# A nanobody against UPF0102 protein KC653_00345

The target is UPF0102 protein KC653_00345, from a candidate phylum of bacteria.

Target sequence: MKQELGRKGEQAAAAYLVREGFTVLAKNITIRAGEIDLLALAPCGTLVIVEVKTRASQRFGSSLESLSRKKQQSLKRTARILVKKMSWKRAWRIDLIGIDVMNHGRAQLRHIKNVELVH

Starting nanobody, numbered sequentially along its chain: QVQLQESGGGLVQPGGSLRLSCAASGLTSRISSMGWFRQAPGKEREFVAMIHLRIGLTDYADSVKGRFTISRDNGKNTVYLQMDSLKPEDTAVYYCAANTNGGSYSIKPESLNSWGQGTQVTVSS

The two are predicted to dock like this:
Amino acid sequence: MKQELGRKGEQAAAAYLVREGFTVLAKNITIRAGEIDLLALAPCGTLVIVEVKTRASQRFGSSLESLSRKKQQSLKRTARILVKKMSWKRAWRIDLIGIDVMNHGRAQLRHIKNVELVH
Amino acid sequence: QVQLQESGGGLVQPGGSLRLSCAASGLTSRISSMGWFRQAPGKEREFVAMIHLRIGLTDYADSVKGRFTISRDNGKNTVYLQMDSLKPEDTAVYYCAANTNGGSYSIKPESLNSWGQGTQVTVSS
């Protein structure tokens, strides 16, 4: 259930990004440092590391309520390592996409650009 | 749906070099990354090297960094593993593996869904 929901959420996020003019470069990247859900180019050419959070919820916005301090630190570290391994020298950022799957199969998506992760 | 063919294994003295090749055929448009794993007798299969075919991301096991180089053939689904400064500890069956989940990249063996038959590499004096 959780894995299938997460996979469907990642597919929806990728489709959303394409509709918004992003180029999705890679999905589900696992390196030694950690995991990245999506990697994309914004229309402006910025490299975007995207964390996708999906929840089945009775209320909108619950998928964005908690990203643990530990997860935020891990994501930030993994993103920096990935950018370095790619030898990327241009602008890059981390975005969060939250997907809330409501009753009767409805889903709501929020895209938060350039998230400020914990110090 | 994806077939992987390794070649280039053999017997070599310590300090020597070998170049392994892995050619992919079949539904190759599904392949996002390719790499190498190895298994010595009595041991678990371990990661050696991986390359993402679109973005060029590479990764290496610590034990082979600086000695092994993964690369790809332009315009083809063939990857190579150049193995330099070989040691007896490198003796193993080397397997080519591919991720066929469109865009995915993982160095974990349980995430790879296409495997070659393996080629023996023996480093002995």

All structures and binding changes here are a computational model's predictions, not measurements.

## CDR3 and the target's K27–I31 stretch

The first mutant carries G102P in CDR3, where the glycine only grazes target K27. Predicted binding is essentially unchanged, so the starting nanobody remains the working design. Proline keeps the faint contact. Binder I107 gains a backbone hydrogen bond with target T30 and a contact with I31, while binder I55 leaves target M86, shifts that may offset each other.

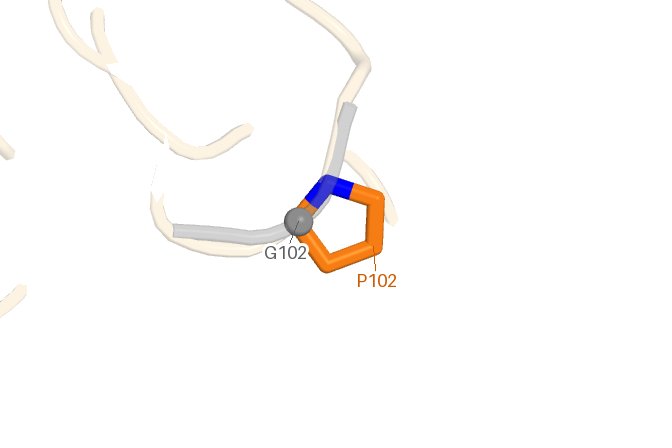
Close-up of G102P, with the old residue in gray and the new in orange; target residues, blue in these views, are too distant to appear here. These views use one predicted model apiece and draw its polar contacts as dashes; the description keeps to bonds found in a majority of the models.

G103T, Y105I and S106D come next. G103 pairs its backbone with target K27, and S106 brushes T30. Y105 makes backbone hydrogen bonds with target N28 and T30 and rests against I29 and I31. The mutant underperforms badly in silico, and the model cannot place it reliably. Threonine and isoleucine both branch close to the main chain and may disturb the pairing, though no change can be singled out.

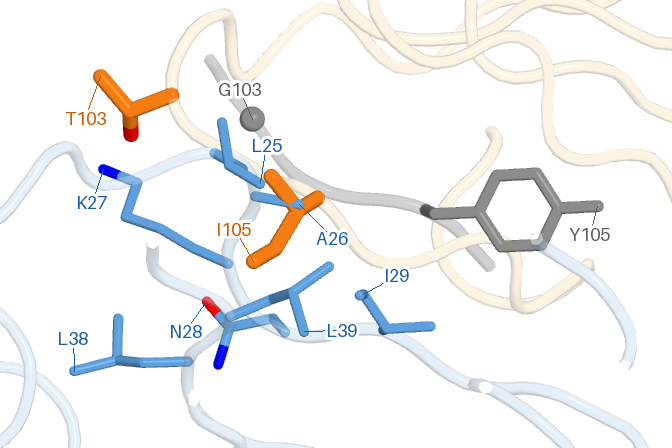
Y105I and G103T overlaid on the working design's pose, near target L25 through I29.

## CDR2 and the helix bearing K85

In CDR2, R54Q, T58I and D59N alter three polar residues. R54 hydrogen-bonds to the backbone of target V24 and lies against L25, T58 makes a backbone hydrogen bond to target K85, and D59 forms a salt bridge with that lysine. The mutant performs about as well as the working design in silico and is not kept. Q54 and I58 make only glancing contacts, but N59 still hydrogen-bonds to K85. That bond, with new contacts from binder I107 to target T30 and I31, may make up for the losses.

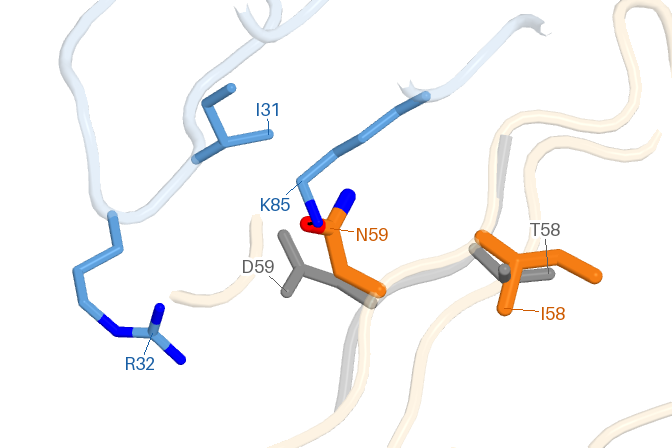
D59N and T58I with target I31, R32 and K85.

L57Y, T58F and D59A replace the leucine lying against target L82 and K85, along with both hydrogen-bonding partners of K85. Binding is predicted to be far weaker, and no dependable complex emerges. Two aromatic rings may crowd the helix, and alanine offers the lysine no polar partner.

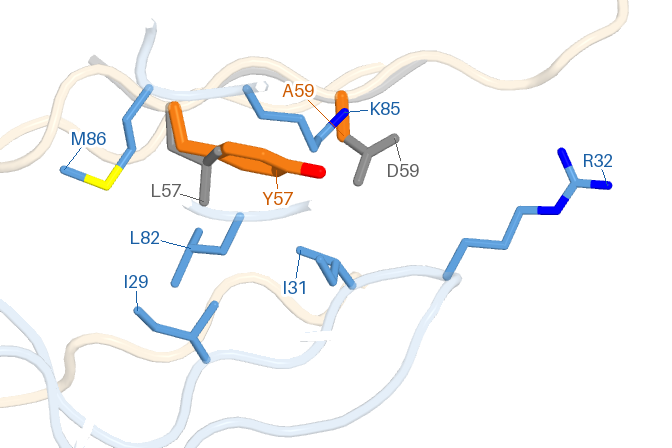
L57Y and D59A superimposed on the working design's pose, with target I31, L82, K85 and M86.

T58A alone trims the threonine whose backbone bonds to target K85. This mutant is predicted to bind more tightly and becomes the working design. Alanine keeps the bond, which needs no particular side chain. The contacts do not explain the gain.

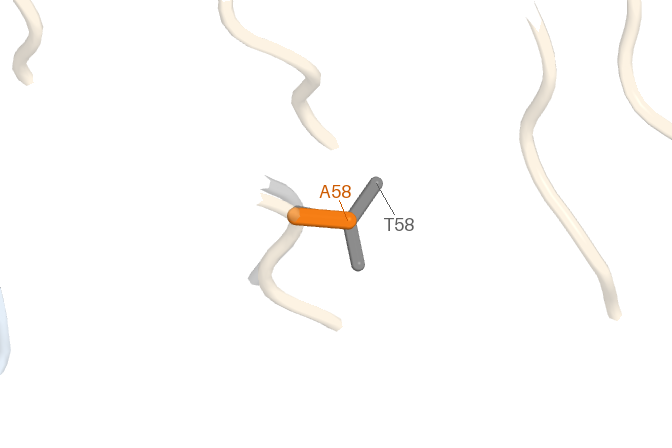
Close-up of T58A, with no target residue near enough to draw.

## CDR3 beside target K27 and T30

G102P returns, now alongside A58, again replacing a glycine that skims target K27. It underperforms the working design in silico. The light contact persists and offers no explanation, but the effect of this proline evidently depends on the surrounding sequence.

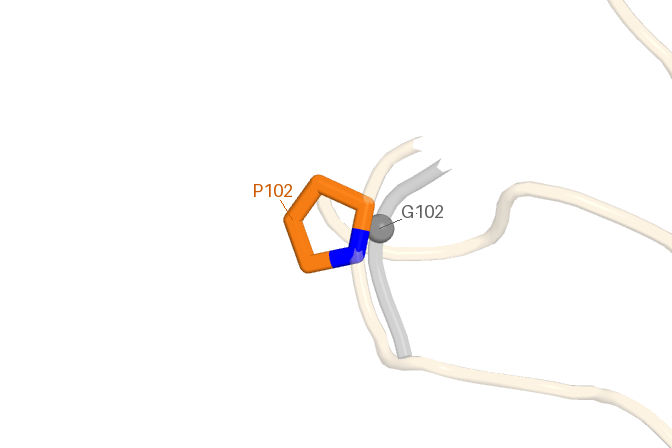
Close-up of G102P, without any target residue in range.

The next mutant combines N101R, Y105F and I107V. N101 has no lasting target contact, Y105 bonds to the backbone of target N28 and T30 and covers I29 and I31, and I107 lightly meets T30. The model predicts weaker binding. F105 preserves the tyrosine's contacts, R101 finds no partner and V107 stays marginal, while binder A58 loses its bond to target K85. The shorter valine may seat the loop less well.

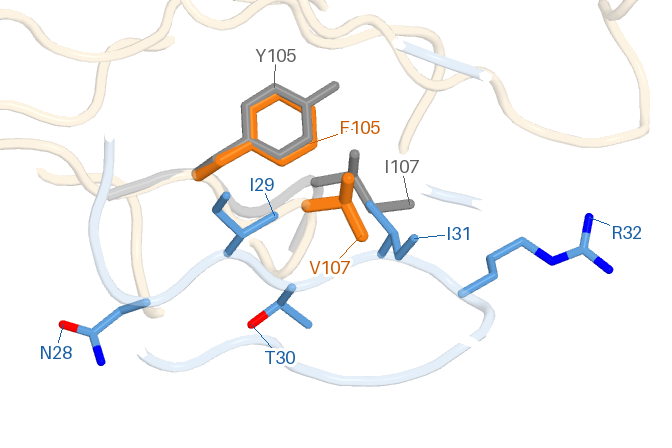
Y105F and I107V beside target N28 through R32.

Y105F and I107V are then made without the arginine, replacing the same tyrosine on target N28–I31 and the isoleucine at the edge of T30. This pair is also predicted to bind more weakly. F105 keeps its backbone bonds but no longer reaches target I31, V107 has no stable contact, and the A58 bond is again missing. The decline therefore does not require R101.

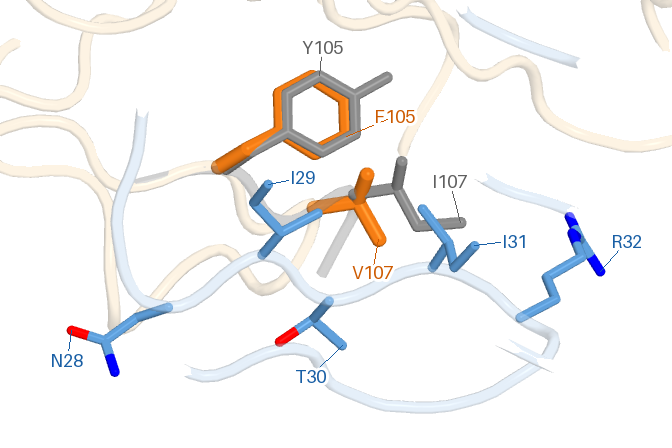
The Y105F and I107V pair with target I29, T30, I31 and their neighbors.

G102P with I107V changes two residues that just reach target K27 and T30, respectively. In silico, the mutant underperforms by a wide margin. Both faint contacts survive, but binder A58 lets go of target K85. Since G102P alone costs less in this background, valine probably adds to the penalty.

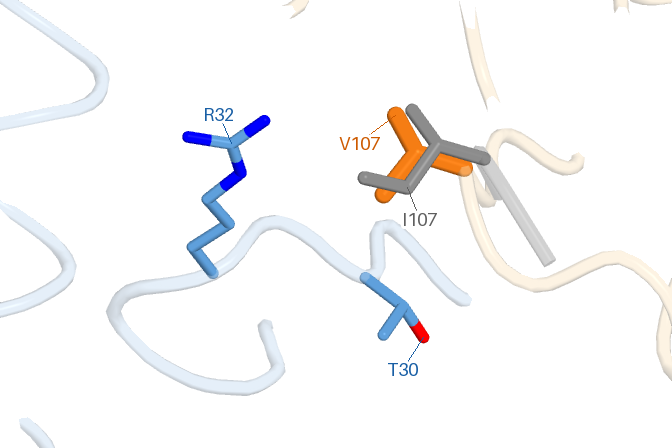
I107V next to target T30 and R32.

## Both ends of CDR2

D59W puts tryptophan in place of the aspartate paired with target K85. Predicted binding falls sharply, and the model finds no convincing placement. The indole removes the negative charge and is probably too bulky for the space beside the lysine.

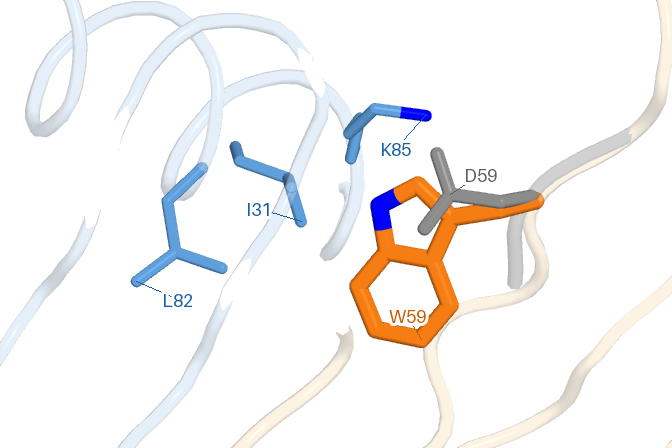
D59W laid over the working design's pose, with target I31, L82 and K85.

H52V and R54M change the histidine resting on target A26 and the arginine that holds the V24 backbone and touches L25. The mutant is predicted to bind much more weakly, with its position on the target uncertain. Valine may be too short to replace the ring, and methionine cannot donate a side-chain hydrogen bond.

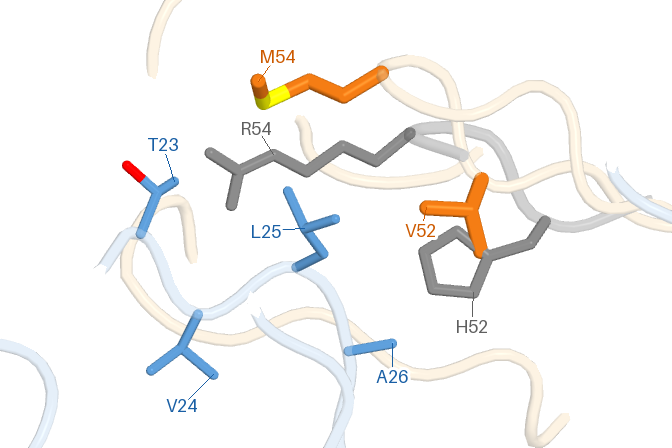
R54M and H52V beside target T23 through A26.

R54M by itself replaces only the arginine at target V24 and L25. It underperforms in silico, though less severely than the pair. Methionine still lies against L25 but makes no bond to V24, suggesting that the arginine's polar tip is useful. The comparison also implies that H52V adds to the previous loss.

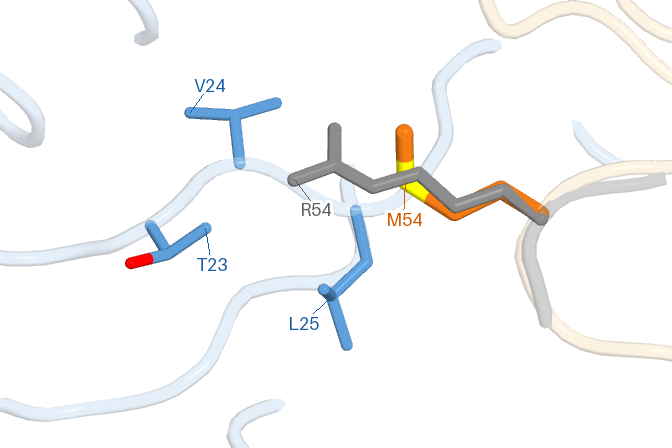
R54M with target T23, V24 and L25.

## The two loops around target N28–R32

D59E lengthens the acid paired with target K85, and S106Q enlarges a serine that brushes T30. The result is a large drop in predicted binding. Yet E59 keeps the salt bridge and bonds to the backbone of target R32, while Q106 bonds to the backbone of N28; binder A58 loses its bond to K85. These contacts hardly account for the drop, although longer side chains may form their bonds at the cost of strain.

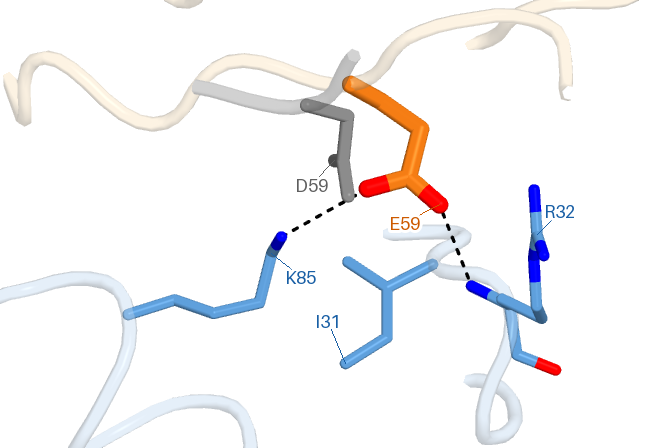
D59E among target I31, R32 and K85.

L57A, S104A and Y105F alter the leucine on target L82 and K85, a serine skimming K27 and N28, and the tyrosine along N28–I31. This mutant falls far below the working design in silico. A57 touches target K85 and M86 but not L82, and F105 loses N28 and I31. Binder H52 leaves target A26, and framework D62 loses its salt bridge to target R32. Removing the leucine's bulk may let the whole nanobody shift, though the changes are not tested separately.

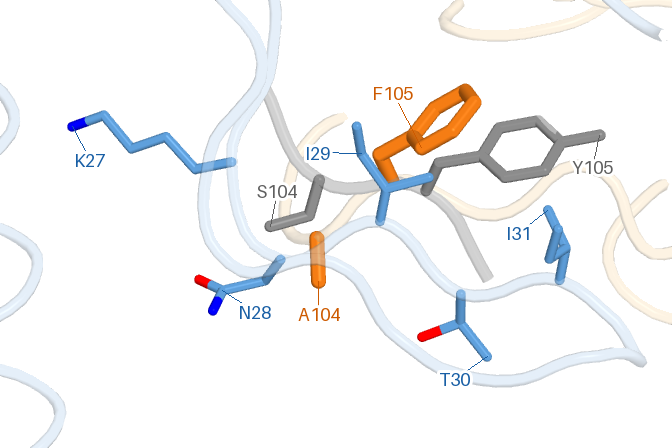
Y105F and S104A along target K27 through I31.

N99D, N101R and Y105F replace two CDR3 asparagines without steady target contacts and the tyrosine along target N28–I31. The mutant outperforms the working design in silico and takes its place. F105 retains the tyrosine's contacts and also leans on target T30. D99 has no steady target contact, and R101 just reaches N28. Binder I107 gains a backbone bond with target T30, and binder D59 now touches I31 and bonds to the R32 backbone, although the I55 contact with M86 and the A58 bond to K85 disappear.

The nanobody seems to settle more closely on this stretch. An earlier mutant with R101 and F105 fared worse, so adding D99, keeping I107 or both probably make the difference.

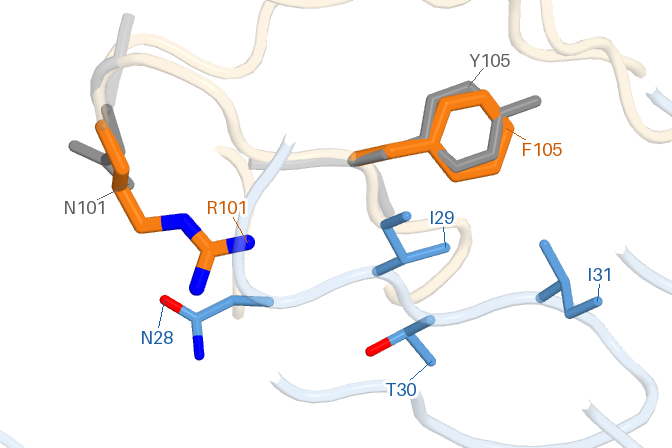
Y105F and N101R with target N28, I29, T30 and I31.

F105G removes the ring lying across target I29, T30 and I31, from a residue whose backbone bonds to N28 and T30. Binding is predicted to be far weaker, with no trustworthy arrangement of the complex. Glycine could still make those bonds, but it leaves the hydrophobic patch uncovered and probably loosens the loop.

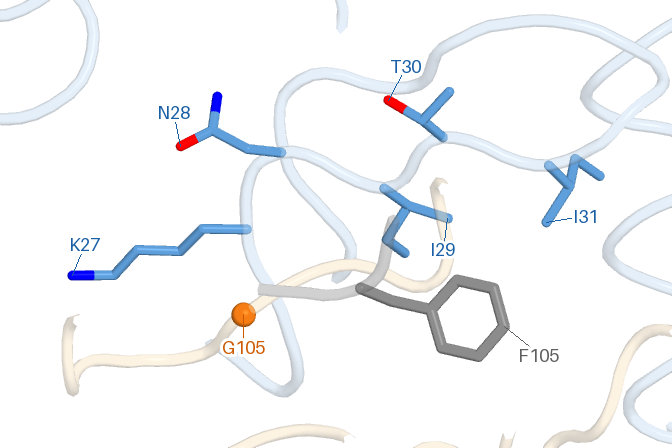
F105G overlaid on the working design's pose, beside target K27 through I31.

R54K and D59G change the arginine at target V24 and L25 and the aspartate that now engages I31, R32 and K85. The mutant underperforms heavily in silico and cannot be positioned with confidence. Lysine keeps the charge but not the arginine's bonding geometry. Glycine gives up all of the aspartate's side-chain contacts and is plausibly the greater cost.

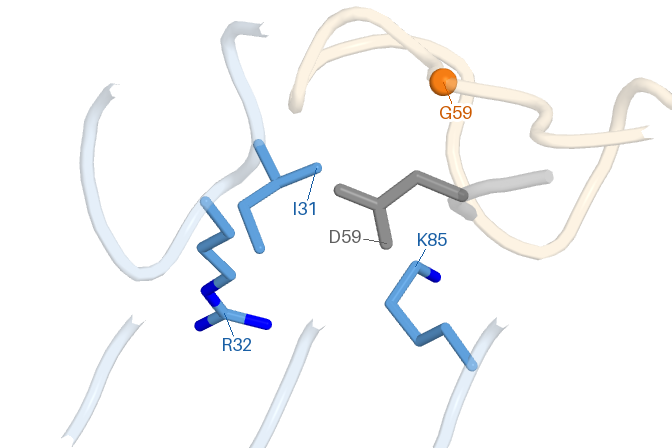
D59G with target I31, R32 and K85.

G102P is paired with S111D, replacing the glycine that grazes target K27 and a CDR3 serine with no lasting target contact. This mutant is predicted to bind more tightly and becomes the working design. P102 still skims K27, and D111 lightly meets target T30, which explains little. Proline may stiffen this version of the loop in a useful shape, but its share cannot be separated from the aspartate's.

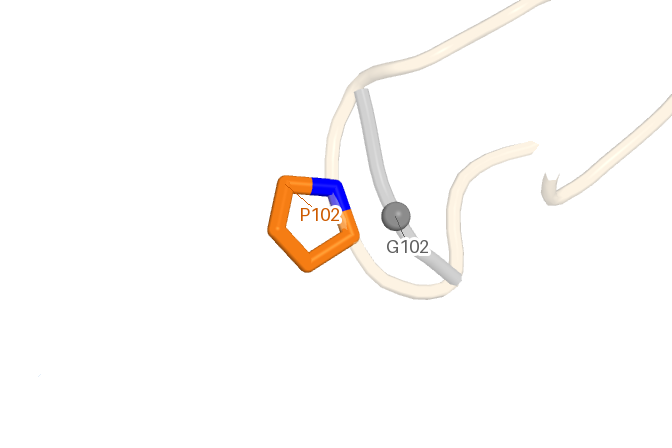
Close-up of G102P, with no target residue close enough to show.

## The whole interface

The best design overall carries T58A, N99D, N101R, G102P, Y105F and S111D. It is predicted to bind far more tightly than the starting nanobody, and the model is confident of its interface.

Final sequence: QVQLQESGGGLVQPGGSLRLSCAASGLTSRISSMGWFRQAPGKEREFVAMIHLRIGLADYADSVKGRFTISRDNGKNTVYLQMDSLKPEDTAVYYCAADTRPGSFSIKPEDLNSWGQGTQVTVSS

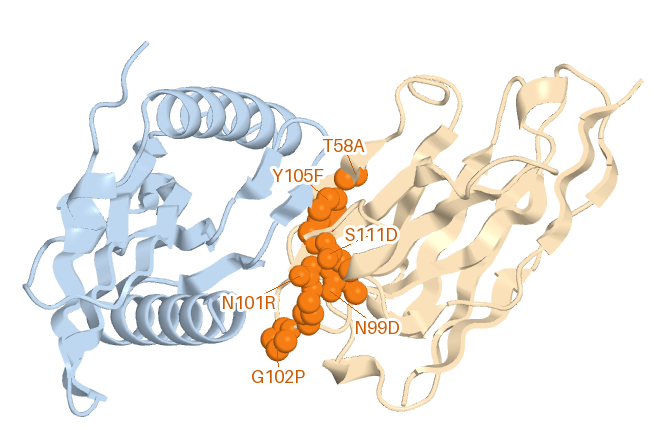
The final complex, with the target in pale blue, the binder in pale orange and side chains that differ from the start as orange spheres.

The predictions favor a CDR3 that pairs its backbone with target K27 and T30 through binder positions 103, 105 and 107. They favor an aromatic ring at 105 over target I29 and I31, with isoleucine rather than valine at 107. Binder K108 and D62 supply salt bridges to target E35 and R32, though neither is varied.

In CDR2, the favored residues are histidine at 52 against target A26, arginine at 54 for the V24 backbone, I55 against L25, and leucine at 57 against L82 and K85. Alanine suits 58, and 59 calls for a short polar partner for target K85: aspartate, or possibly asparagine.

The predictions argue against glycine at 105, methionine at 54, and bulky or very small residues at 59. Changes at the margin of the interface, such as proline at 102, need to be judged afresh in each sequence.